# Design review: a three-helix minibinder against a haloarchaeal carbon-nitrogen hydrolase

The target is a carbon-nitrogen hydrolase family protein from Halobacteria; the sequence may be one domain of it. The binder is a minibinder of 84 residues.

Target sequence: MTPRVAACQFEPVVDSLDANYDRIETLTEQVNADLAVFPELCVTGYDLSVARKRATPVPGELTSPLIDIASRTDTELVVGLPERDGDALYNVFVLVDGSGVQATYRKRYPWGDEPSVFDTGTGPVVADTSVGRIGFLLCYDLNFPELALEYAERDCDVLAVGAAWRTSFRGDWRLLLRSRALDGPCYTIGANHVGDQRGREHAGESLVAGPKGEVLVETGTASDAAVTTVDSSELDAAMERNPVRETRQELSSE

Starting binder sequence: MPDDLSPEDREFLEDLQQHLMNALDVVYYFEDFVEDGEPLTPRSARKFARAFRDQLYYALAVIYSYLNGDPPPSFYDYYERRRR

Here is the predicted structure of the unmutated complex.
Amino acid sequence: MTPRVAACQFEPVVDSLDANYDRIETLTEQVNADLAVFPELCVTGYDLSVARKRATPVPGELTSPLIDIASRTDTELVVGLPERDGDALYNVFVLVDGSGVQATYRKRYPWGDEPSVFDTGTGPVVADTSVGRIGFLLCYDLNFPELALEYAERDCDVLAVGAAWRTSFRGDWRLLLRSRALDGPCYTIGANHVGDQRGREHAGESLVAGPKGEVLVETGTASDAAVTTVDSSELDAAMERNPVRETRQELSSE
Amino acid sequence: MPDDLSPEDREFLEDLQQHLMNALDVVYYFEDFVEDGEPLTPRSARKFARAFRDQLYYALAVIYSYLNGDPPPSFYDYYERRRR
């Protein structure tokens, strides 16, 4: 039995949490996957003032509805939302199932104006899931190949990537997801915003890339999802074909 | 006055514009922060100041590279030299 993964995309309604949770649940039900990945800050929409005002502890008010959705759908969810920890604010990916929050990853490389609101995470986060060992990247993190190498060193099978990636950089989105899949080798699951959020146009084009850098499935520019399987024999074949992990290990022991 | 920009000039102006727009966005988020009545602490003040400074530095770096053809110095080194 090969587990199913989904890259889900939609246009969040800024500051309309109930509408965004409804979209998350609808897409989760439609894909009927074992694990579904949703975009960066999709619970609040991409607005840094709204993110600051809505941020809560994790676990907390923003994660409770996600746990309920995960329980009702028997699906693991990776979802973007803002976290508050004392005076600090973080842009996070949370992994949830029906029993609770299983992992929280804090974005390490804020883009543009994001540092005015968000603090940064300090390291990689890895979790074991129904689809394998998973790592996390958020948006601008994707631009930093050393992060994918950290996850390869931790034997990740899958990288969940959430973003609010602008249309003007759509070429980079696709290129980098494929490149990070080769870096592992691993699967990358890229989930992006679609539509326009207060003048910010997002590319959509969510996709899953396989361990040979191939695009396995992809979406267009509308609310949608792309679904495929994670296959351990494909991971094994990719590692035999391109033994980058072994080569790096041998060179680093000098 | 040319009707069209070279690809190199267009890229330069677009990069510069993006960093200036980011800097302006930091000001807007600061204004929202103040209007919402959030307490301005040394921590929050540093976050706004640092974000604004970095975008201005990136704008200066883009200008430096365009004018000189060389990679820019680090912001700290560049700024400290000019203060002497």
């Amino acid at each position: 039995m090969t587990p199913r993964v989904a890259a889900c995309q939609f246009e969040p309604v800024v500051d309309s949490l109930d509408a965004n949770y409804d979209r998350i649940e609808t897409l989760t039900e439609q894909v009927n996957a074992d694990l579904a990945v949703f975009p960066e800050l999709c619970v609040t929409g991409y607005d840094l003032s709204v993110a600051r005002k809505r941020a809560t502890p994790v676990p907390g008010e923003l994660t409770s509805p996600l746990i309920d959705i995960a329980s009702r759908t028997d699906t693991e969810l990776v979802v973007g939302l803002p976290e508050r920890d004392g005076d600090a604010l973080y842009n996070v990916f949370v992994l949830v199932d029906g029993s609770g929050v299983q992992a929280t990853y804090r974005k390490r490389y804020p883009w543009g104006d994001e540092p005015s609101v968000f603090d940064t995470g300090t390291g990689p986060v890895v979790a074991d899931t129904s689809v394998g060992r998973i790592g996390f990247l958020l948006c601008y993190d994707l631009n930093f190949p050393e992060l994918a190498l950290e996850y390869a060193e931790r034997d990740c099978d899958v990288l969940a990537v959430g973003a609010a990636w602008r249309t003007s950089f759509r070429g980079d989105w696709r290129l980098l997801l494929r490149s990070r899949a080769l870096d592992g080798p691993c699967y990358t699951i890229g989930a992006n915003h679609v539509g326009d959020q207060r003048g910010r146009e997002h590319a959509g084009e969510s996709l899953v890339a396989g361990p040979k850098g191939e695009v396995l499935v992809e979406t267009g520019t509308a609310s949608d999802a792309a679904v495929t399987t994670v296959d351990s024999s494909e991971l094994d074949a990719a590692m035999e074909r391109n033994p980058v992990r072994e080569t790096r290990q041998e060179l680093s022991s000098e | 006055m040319p009707d069209d920009l070279s690809p190199e000039d267009r890229e330069f102006l677009e990069d510069l514009q993006q960093h200036l727009m980011n800097a302006l966005d930091v000001v807007y988020y600061f204004e929202d922060f103040v209007e919402d009545g959030e307490p301005l602490t040394p921590r929050s003040a540093r976050k706004f100041a640092r974000a604004f400074r970095d975008q201005l530095y990136y704008a200066l770096a883009v200008i430096y590279s365009y004018l000189n053809g060389d990679p820019p110095p680090s912001f700290y080194d560049y700024y400290e030299r000019r203060r002497r």

Structures and effects alike are computed: each effect rests on how a structure prediction model scores the interface, and nothing here is measured.

The starting binder uses helices 1 and 2 and the loop between them. On helix 1, Y29 lies against target residues L48, S49 and D113, V26 against D113 and S116, and F33 against R52. D32 hydrogen-bonds to target S49, while D36 and the loop residue E38 both form salt bridges with target R52. D25 sits close to target D113, a like charge. On helix 2, R43 and K47 pair with target D119, F48 and A51 cover the P115-S116 area, and Q55 hydrogen-bonds to the backbone of target G112.

Each trial modifies the parent, the best design so far. A variant replaces the parent only if it is predicted to bind better.

## 1. Positions 33 and 38

In silico, F to Y at position 33 with E to T at position 38 should lower affinity for the target, by a plain margin. The parent stays. On helix 1, Y33 still rests on target R52, as F33 does. In the loop, E38 gives up its salt bridge with R52, and T38 makes only slight contact there. The lost charge pairing is a likely reason, since threonine is neutral, but the two replacements are not separated.

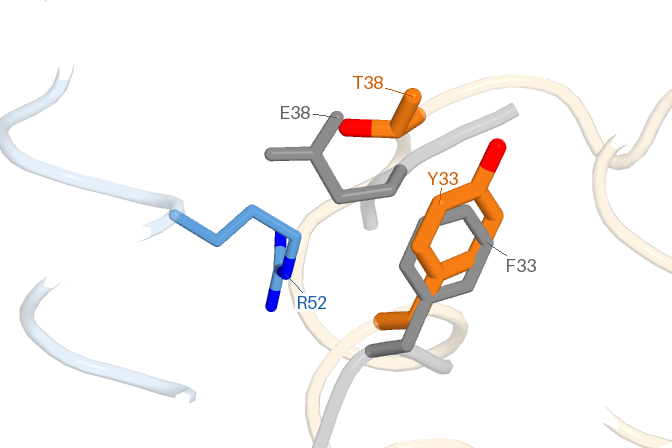
F33Y and E38T beside target R52, with the old side chains in gray, the new ones in orange and the target's residues in blue. Only one of the repeated predictions is pictured each time, with dashes for its possible hydrogen bonds; the text counts only contacts that most of the models share.

## 2. Positions 32, 36 and 38

I'd call D to S at position 32, D to W at position 36 and E to F at position 38 together a heavy loser for predicted binding. The parent stays. In the parent, D32 hydrogen-bonds to target S49, and D36 and E38 both pair with target R52. The model finds no reliable placement for the variant, so there are no new contacts to read. Removing both acids that face a positive arginine probably hurts.

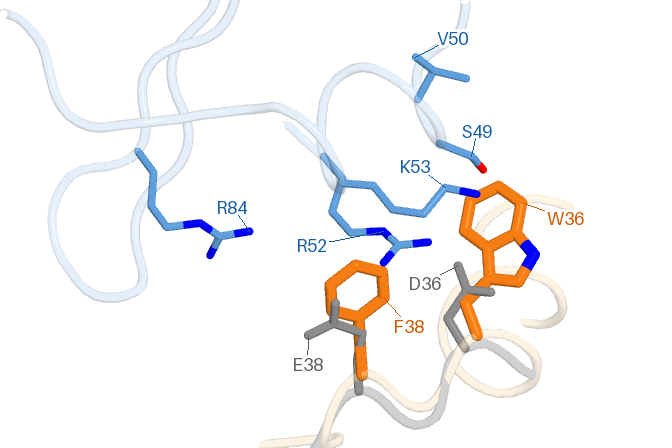
D36W and E38F laid onto the parent's pose, near target S49, V50, R52, K53 and R84.

## 3. Positions 33 and 55

The predicted effect of F to E at position 33 and Q to R at position 55, judged against the parent, is a large reduction. The parent stays. F33 lies on target R52 from helix 1; Q55, on helix 2, packs on target G112 and hydrogen-bonds to its backbone. The variant has no dependable pose. An acid near R52 looks reasonable on charge alone, so the contacts do not say which replacement does the damage.

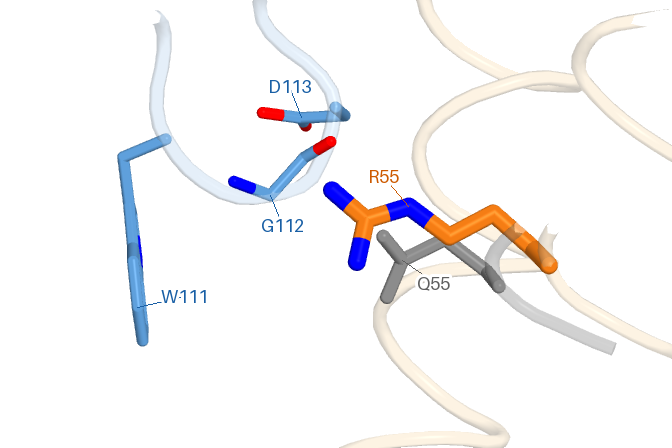
Q55R laid onto the parent's pose, near target W111, G112 and D113.

## 4. Positions 29 and 33

In silico, Y to Q at position 29 with F to Y at position 33 should lower affinity for the target by a large margin. The parent stays. Both positions are on helix 1: Y29 covers target L48, S49 and D113, and F33 covers R52. The variant's binding pose is not predicted with confidence. Glutamine lacks tyrosine's aromatic ring, so lost packing at position 29 may contribute, though the pair is untested separately.

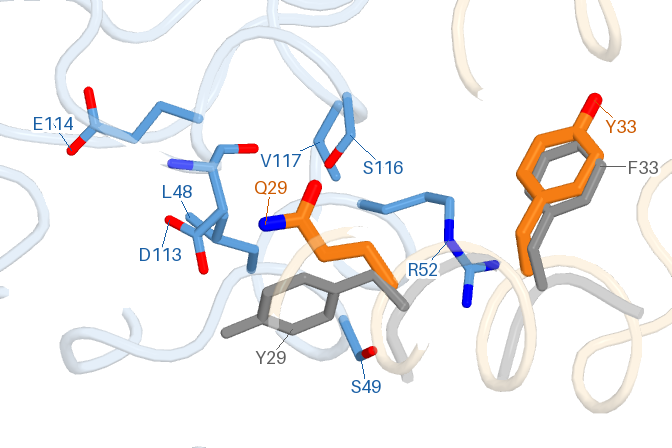
Y29Q and F33Y laid onto the parent's pose, near target L48, S49, R52, D113, E114, S116 and V117.

## 5. Positions 32, 33 and 43

I'd call D to Y at position 32, F to Q at position 33 and R to E at position 43 a severe loser for predicted binding. The parent stays. The variant gives up D32's hydrogen bond to target S49, F33's packing on R52 and R43's salt bridge with D119, and it gains no interface the model trusts. At position 43, the swap puts a negative side chain opposite a negative target residue, a probable part of the problem.

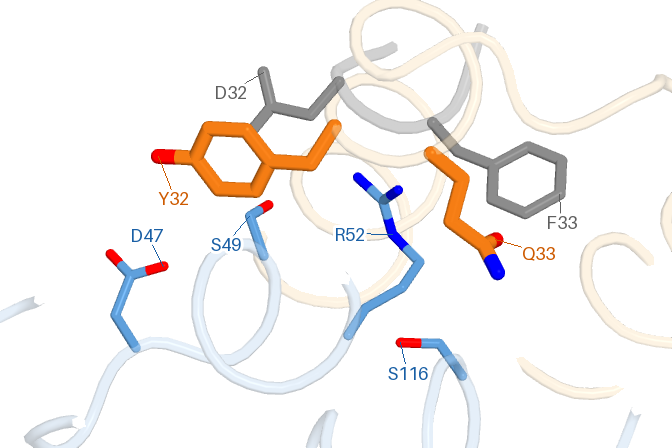
D32Y and F33Q laid onto the parent's pose, near target D47, S49, R52 and S116.

## 6. Positions 29, 38 and 47

The predicted effect of Y to F at position 29, E to S at position 38 and K to Q at position 47, against the parent, is a large reduction. The parent stays. K47, on helix 2, does several jobs: it packs on target S116 and V117, hydrogen-bonds to the backbone of V117 and forms a salt bridge with D119. Neutral Q47 cannot keep that salt bridge, nor can S38 keep the one to R52. These losses plausibly add up, but the model gives no firm pose to check.

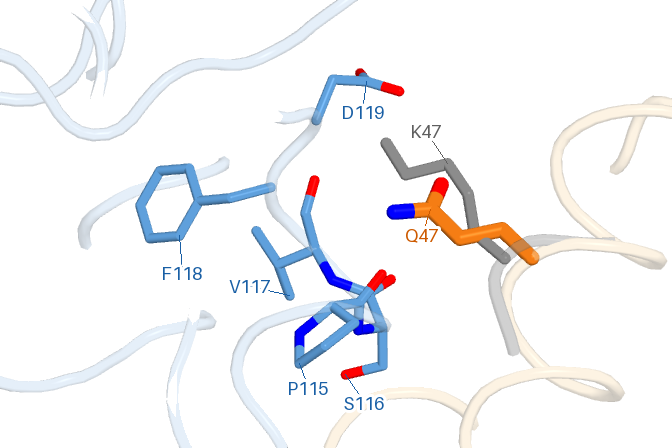
K47Q laid onto the parent's pose, near target P115, S116, V117, F118 and D119.

## 7. Positions 26 and 48

In silico, V to E at position 26 with F to L at position 48 should lower affinity for the target substantially. The parent stays. V26, on helix 1, packs on target D113 and S116; F48, on helix 2, packs on S116. No trustworthy arrangement emerges for the variant. A glutamate at position 26 would bring negative charge towards D113, which is a likely liability; the share due to L48 is unknown.

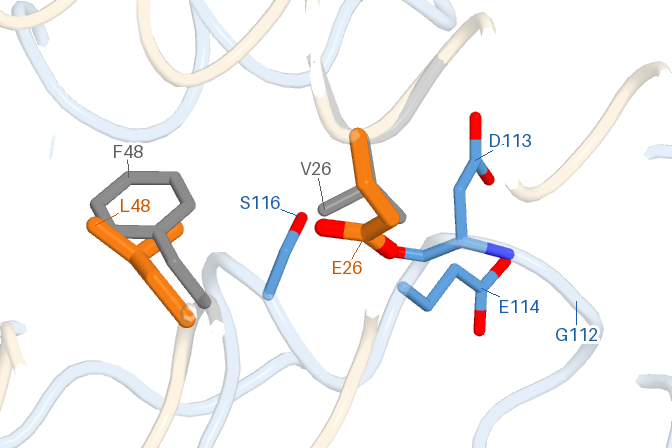
V26E and F48L laid onto the parent's pose, near target G112, D113, E114 and S116.

## 8. Positions 29 and 75

I'd call Y to N at position 29 with F to P at position 75 a winner for predicted binding, by a plain margin. Both replacements carry forward into the new parent. On helix 1, Y29's packing on target L48, S49 and D113 gives way to hydrogen bonds from N29 to D113 and S116. Position 75, on helix 3, has no steady target contact before or after. Elsewhere, Q18 now packs on target W111, and R43 hydrogen-bonds to the backbone of D87. The small polar asparagine seems to suit this polar spot, but the contribution of P75 is not isolated.

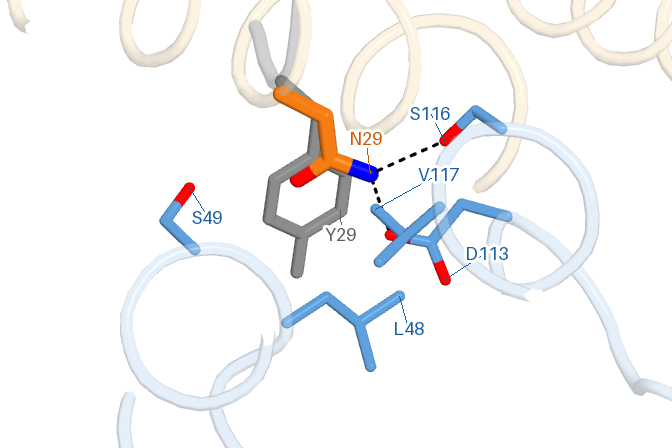
Y29N near target L48, S49, D113, S116 and V117.

## 9. Positions 18, 19 and 21

The predicted effect of Q to I at position 18, H to Y at position 19 and M to Q at position 21, against the parent, is a plain improvement. All three, on helix 1, carry forward into the new parent. Q18 packs on target W111 and F169; I18 keeps only F169. Y19 makes slight contact with W111, where H19 has no steady contact, and position 21 has none either way. R43 loses its contacts with D87 and A88, and K47 its packing on V117. Greasy isoleucine may suit aromatic F169 better than polar glutamine, but the contact list alone does not explain the gain.

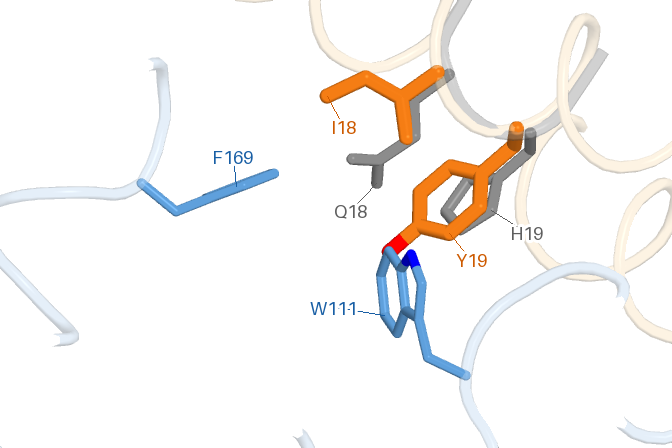
Q18I and H19Y near target W111 and F169.

## 10. Positions 32, 46 and 65

In silico, D to A at position 32, R to D at position 46 and S to R at position 65 together should not noticeably alter affinity for the target. The parent stays. On helix 1, D32's hydrogen bond to target S49 disappears, and A32 only grazes S49 and R52. Positions 46 and 65, both on helix 2, have no steady target contact before or after. D36 newly packs on target K53, and R43 regains its hydrogen bond to the backbone of D87. Those gains may offset the loss at position 32.

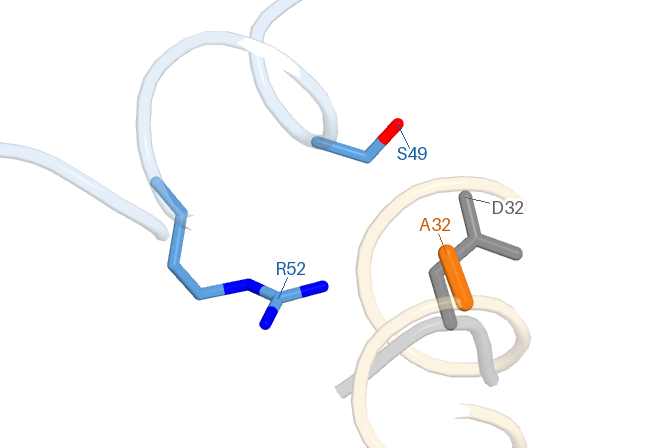
D32A near target S49 and R52.

## 11. Positions 25, 38 and 43

I'd call D to N at position 25, E to M at position 38 and R to D at position 43 a loser for predicted binding, by a plain margin. The parent stays. N25 still packs on target D113 and removes the like charge beside it. Against that, M38 barely meets R52 where E38 had a salt bridge, D43 has no steady contact where R43 paired with D119, and K47 loses its hydrogen bond to the backbone of V117. Y19 gains packing on W111, and D36 a salt bridge with K53. The two broken salt bridges probably outweigh these gains.

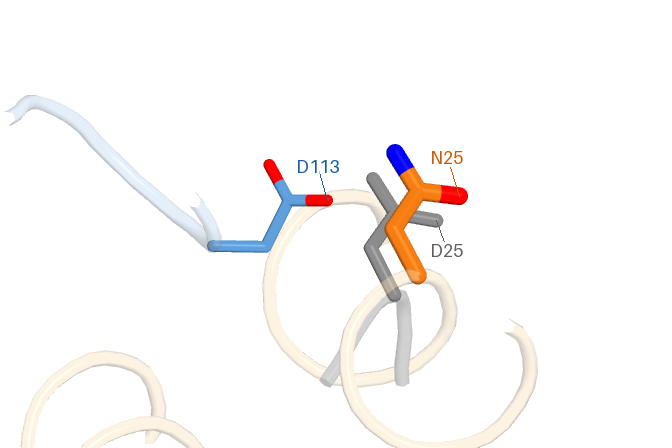
D25N near target D113.

## 12. Positions 29, 32 and 51

The predicted effect of N to D at position 29, D to E at position 32 and A to N at position 51, against the parent, is a large reduction. The parent stays. N29 hydrogen-bonds to target D113 and S116, D32 to S49, and A51, on helix 2, packs on P115 and S116. The model cannot place the variant convincingly. D29 would set a negative charge near negative D113, a likely contributor, though the three are not separated.

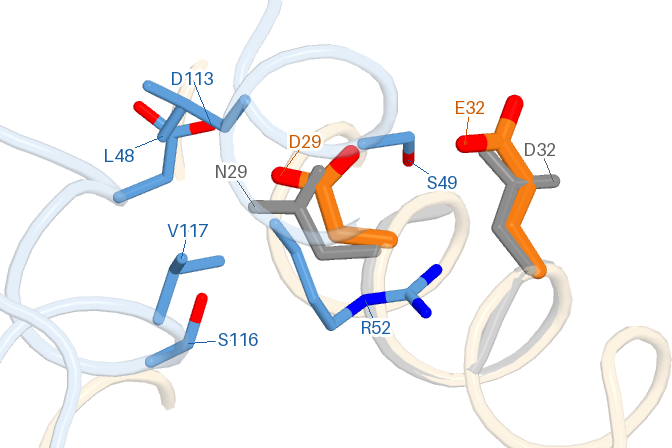
N29D and D32E laid onto the parent's pose, near target L48, S49, R52, D113, S116 and V117.

## 13. Positions 29, 36 and 43

In silico, N to H at position 29, D to Q at position 36 and R to P at position 43 should lower affinity for the target by a large margin. The parent stays. D36 pairs with target R52 and R43 with D119; glutamine and proline are both neutral, so neither salt bridge can survive. That is a sufficient suspect, but the pose is too uncertain to judge H29 on its own.

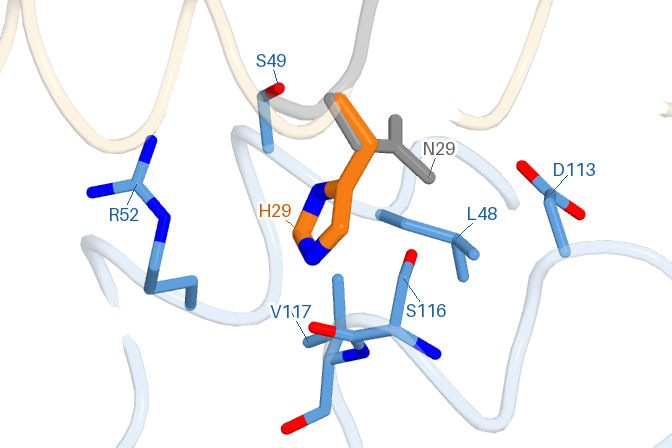
N29H laid onto the parent's pose, near target L48, S49, R52, D113, S116 and V117.

## 14. Positions 18, 32 and 74

I'd call I to M at position 18, D to A at position 32 and S to T at position 74 together neutral for predicted binding. The parent stays. M18 packs on target W111 as well as F169, where I18 reaches only F169. A32 again loses the hydrogen bond to S49, keeping slight contact with S49 and R52. Position 74, in a loop, has no steady target contact, and R43 regains its hydrogen bond to the backbone of D87. Methionine, also hydrophobic, seems an acceptable partner for these aromatics.

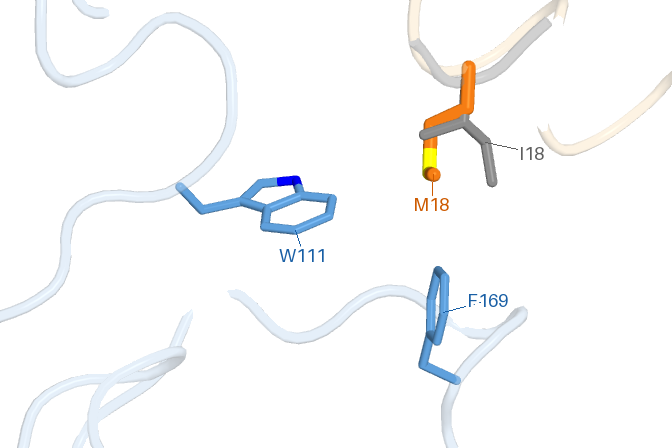
I18M near target W111 and F169.

## 15. Positions 26, 29 and 33

The predicted effect of V to L at position 26, N to I at position 29 and F to G at position 33, against the parent, is a large reduction. The parent stays. V26 packs on target D113, N29 hydrogen-bonds to D113 and S116, and F33 packs on R52. The variant has no pose worth reading. I29 cannot hydrogen-bond through its side chain and G33 has none to pack with, so both are plausible causes.

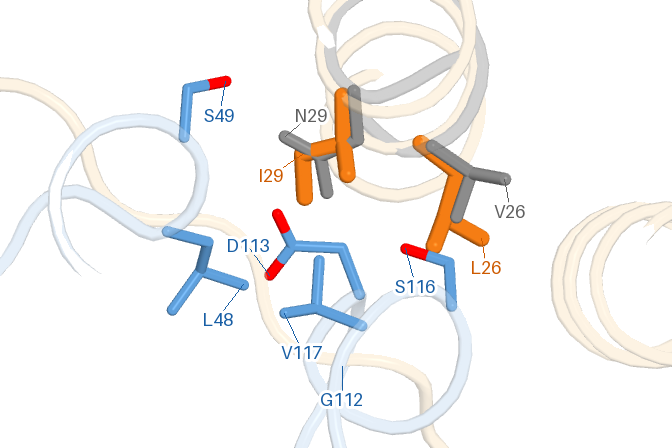
V26L and N29I laid onto the parent's pose, near target L48, S49, G112, D113, S116 and V117.

## 16. Positions 18, 26 and 47

In silico, I to V at position 18, V to P at position 26 and K to E at position 47 should lower affinity for the target by a large margin. The parent stays. K47 packs on target S116, hydrogen-bonds to the backbone of V117 and pairs with D119. E47 reverses the charge facing D119, and P26 is liable to disturb helix 1. Either could matter; the model offers no settled complex to tell them apart.

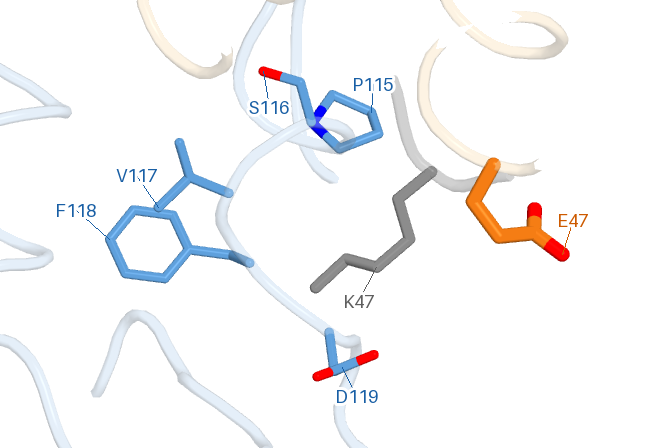
K47E laid onto the parent's pose, near target P115, S116, V117, F118 and D119.

## 17. Positions 25, 38 and 47

I'd call D to K at position 25, E to Q at position 38 and K to I at position 47 a heavy loser for predicted binding. The parent stays. K25 would face target D113 with the opposite charge, which looks attractive on paper. But Q38 and I47 are uncharged, so the salt bridges to R52 and D119 go, which may cost more than K25 can return. No confident placement is available to test that.

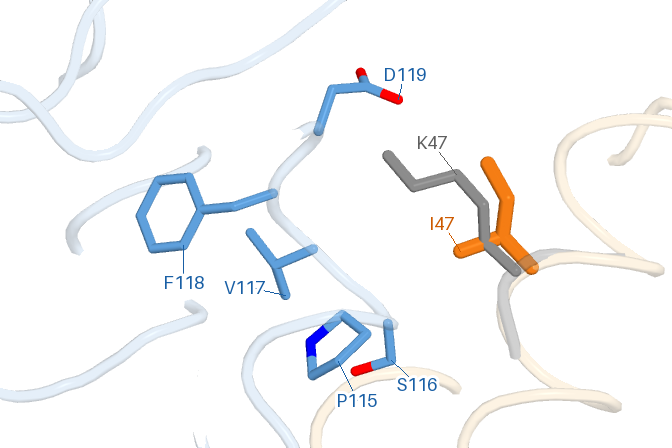
K47I laid onto the parent's pose, near target P115, S116, V117, F118 and D119.

## The best design

The overall best is the variant from trial 9. It carries Q18I, H19Y, M21Q, Y29N and F75P, and is predicted to bind far better than the start.

Final binder sequence: MPDDLSPEDREFLEDLQIYLQNALDVVYNFEDFVEDGEPLTPRSARKFARAFRDQLYYALAVIYSYLNGDPPPSPYDYYERRRR

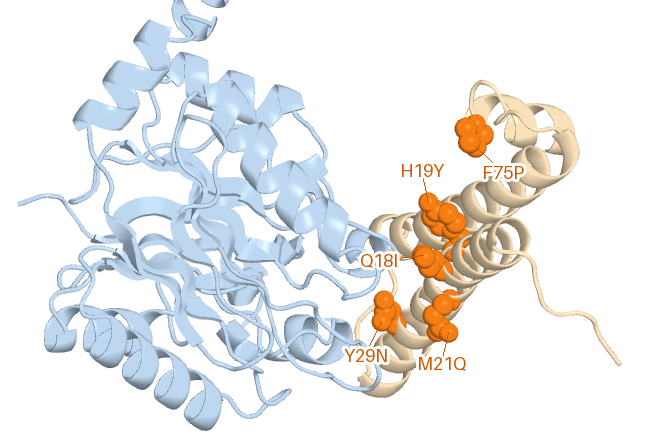
The whole final complex, with the target in pale blue, the binder in pale orange and the side chains that differ from the start as orange spheres.

## What this target wants from a binder

The predictions favor complementary charge at two places. Target R52 wants acids, supplied by D36 and E38; target D119 wants bases, supplied by R43 and K47. Every variant that replaces any of these four is predicted to be worse, though always alongside other changes. Avoid neutral or charge-reversed side chains there.

Near target D113 and S116, position 29 favors a small polar side chain that can hydrogen-bond: asparagine is in the best design, while Q, F, D, H and I all appear in losing combinations. D25 remains beside D113 despite the like charge, and neither N nor K, each tested in company, shows a way to improve it.

Keep F33 against R52, V26 against D113, F48 and A51 against the P115-S116 area, and Q55 at the backbone of G112. No replacement at these positions appears in an improved variant, but none is tested alone. At position 18, a hydrophobic side chain suits target F169: isoleucine is in the best design and methionine appears in a neutral variant, while valine is unresolved.

Position 32 looks more forgiving. Alanine appears in two neutral variants despite losing the hydrogen bond to S49, whereas S, Y and E appear only in losing combinations. The most useful next step is to test single replacements, especially at positions 29, 75 and 18, where the credit is still shared.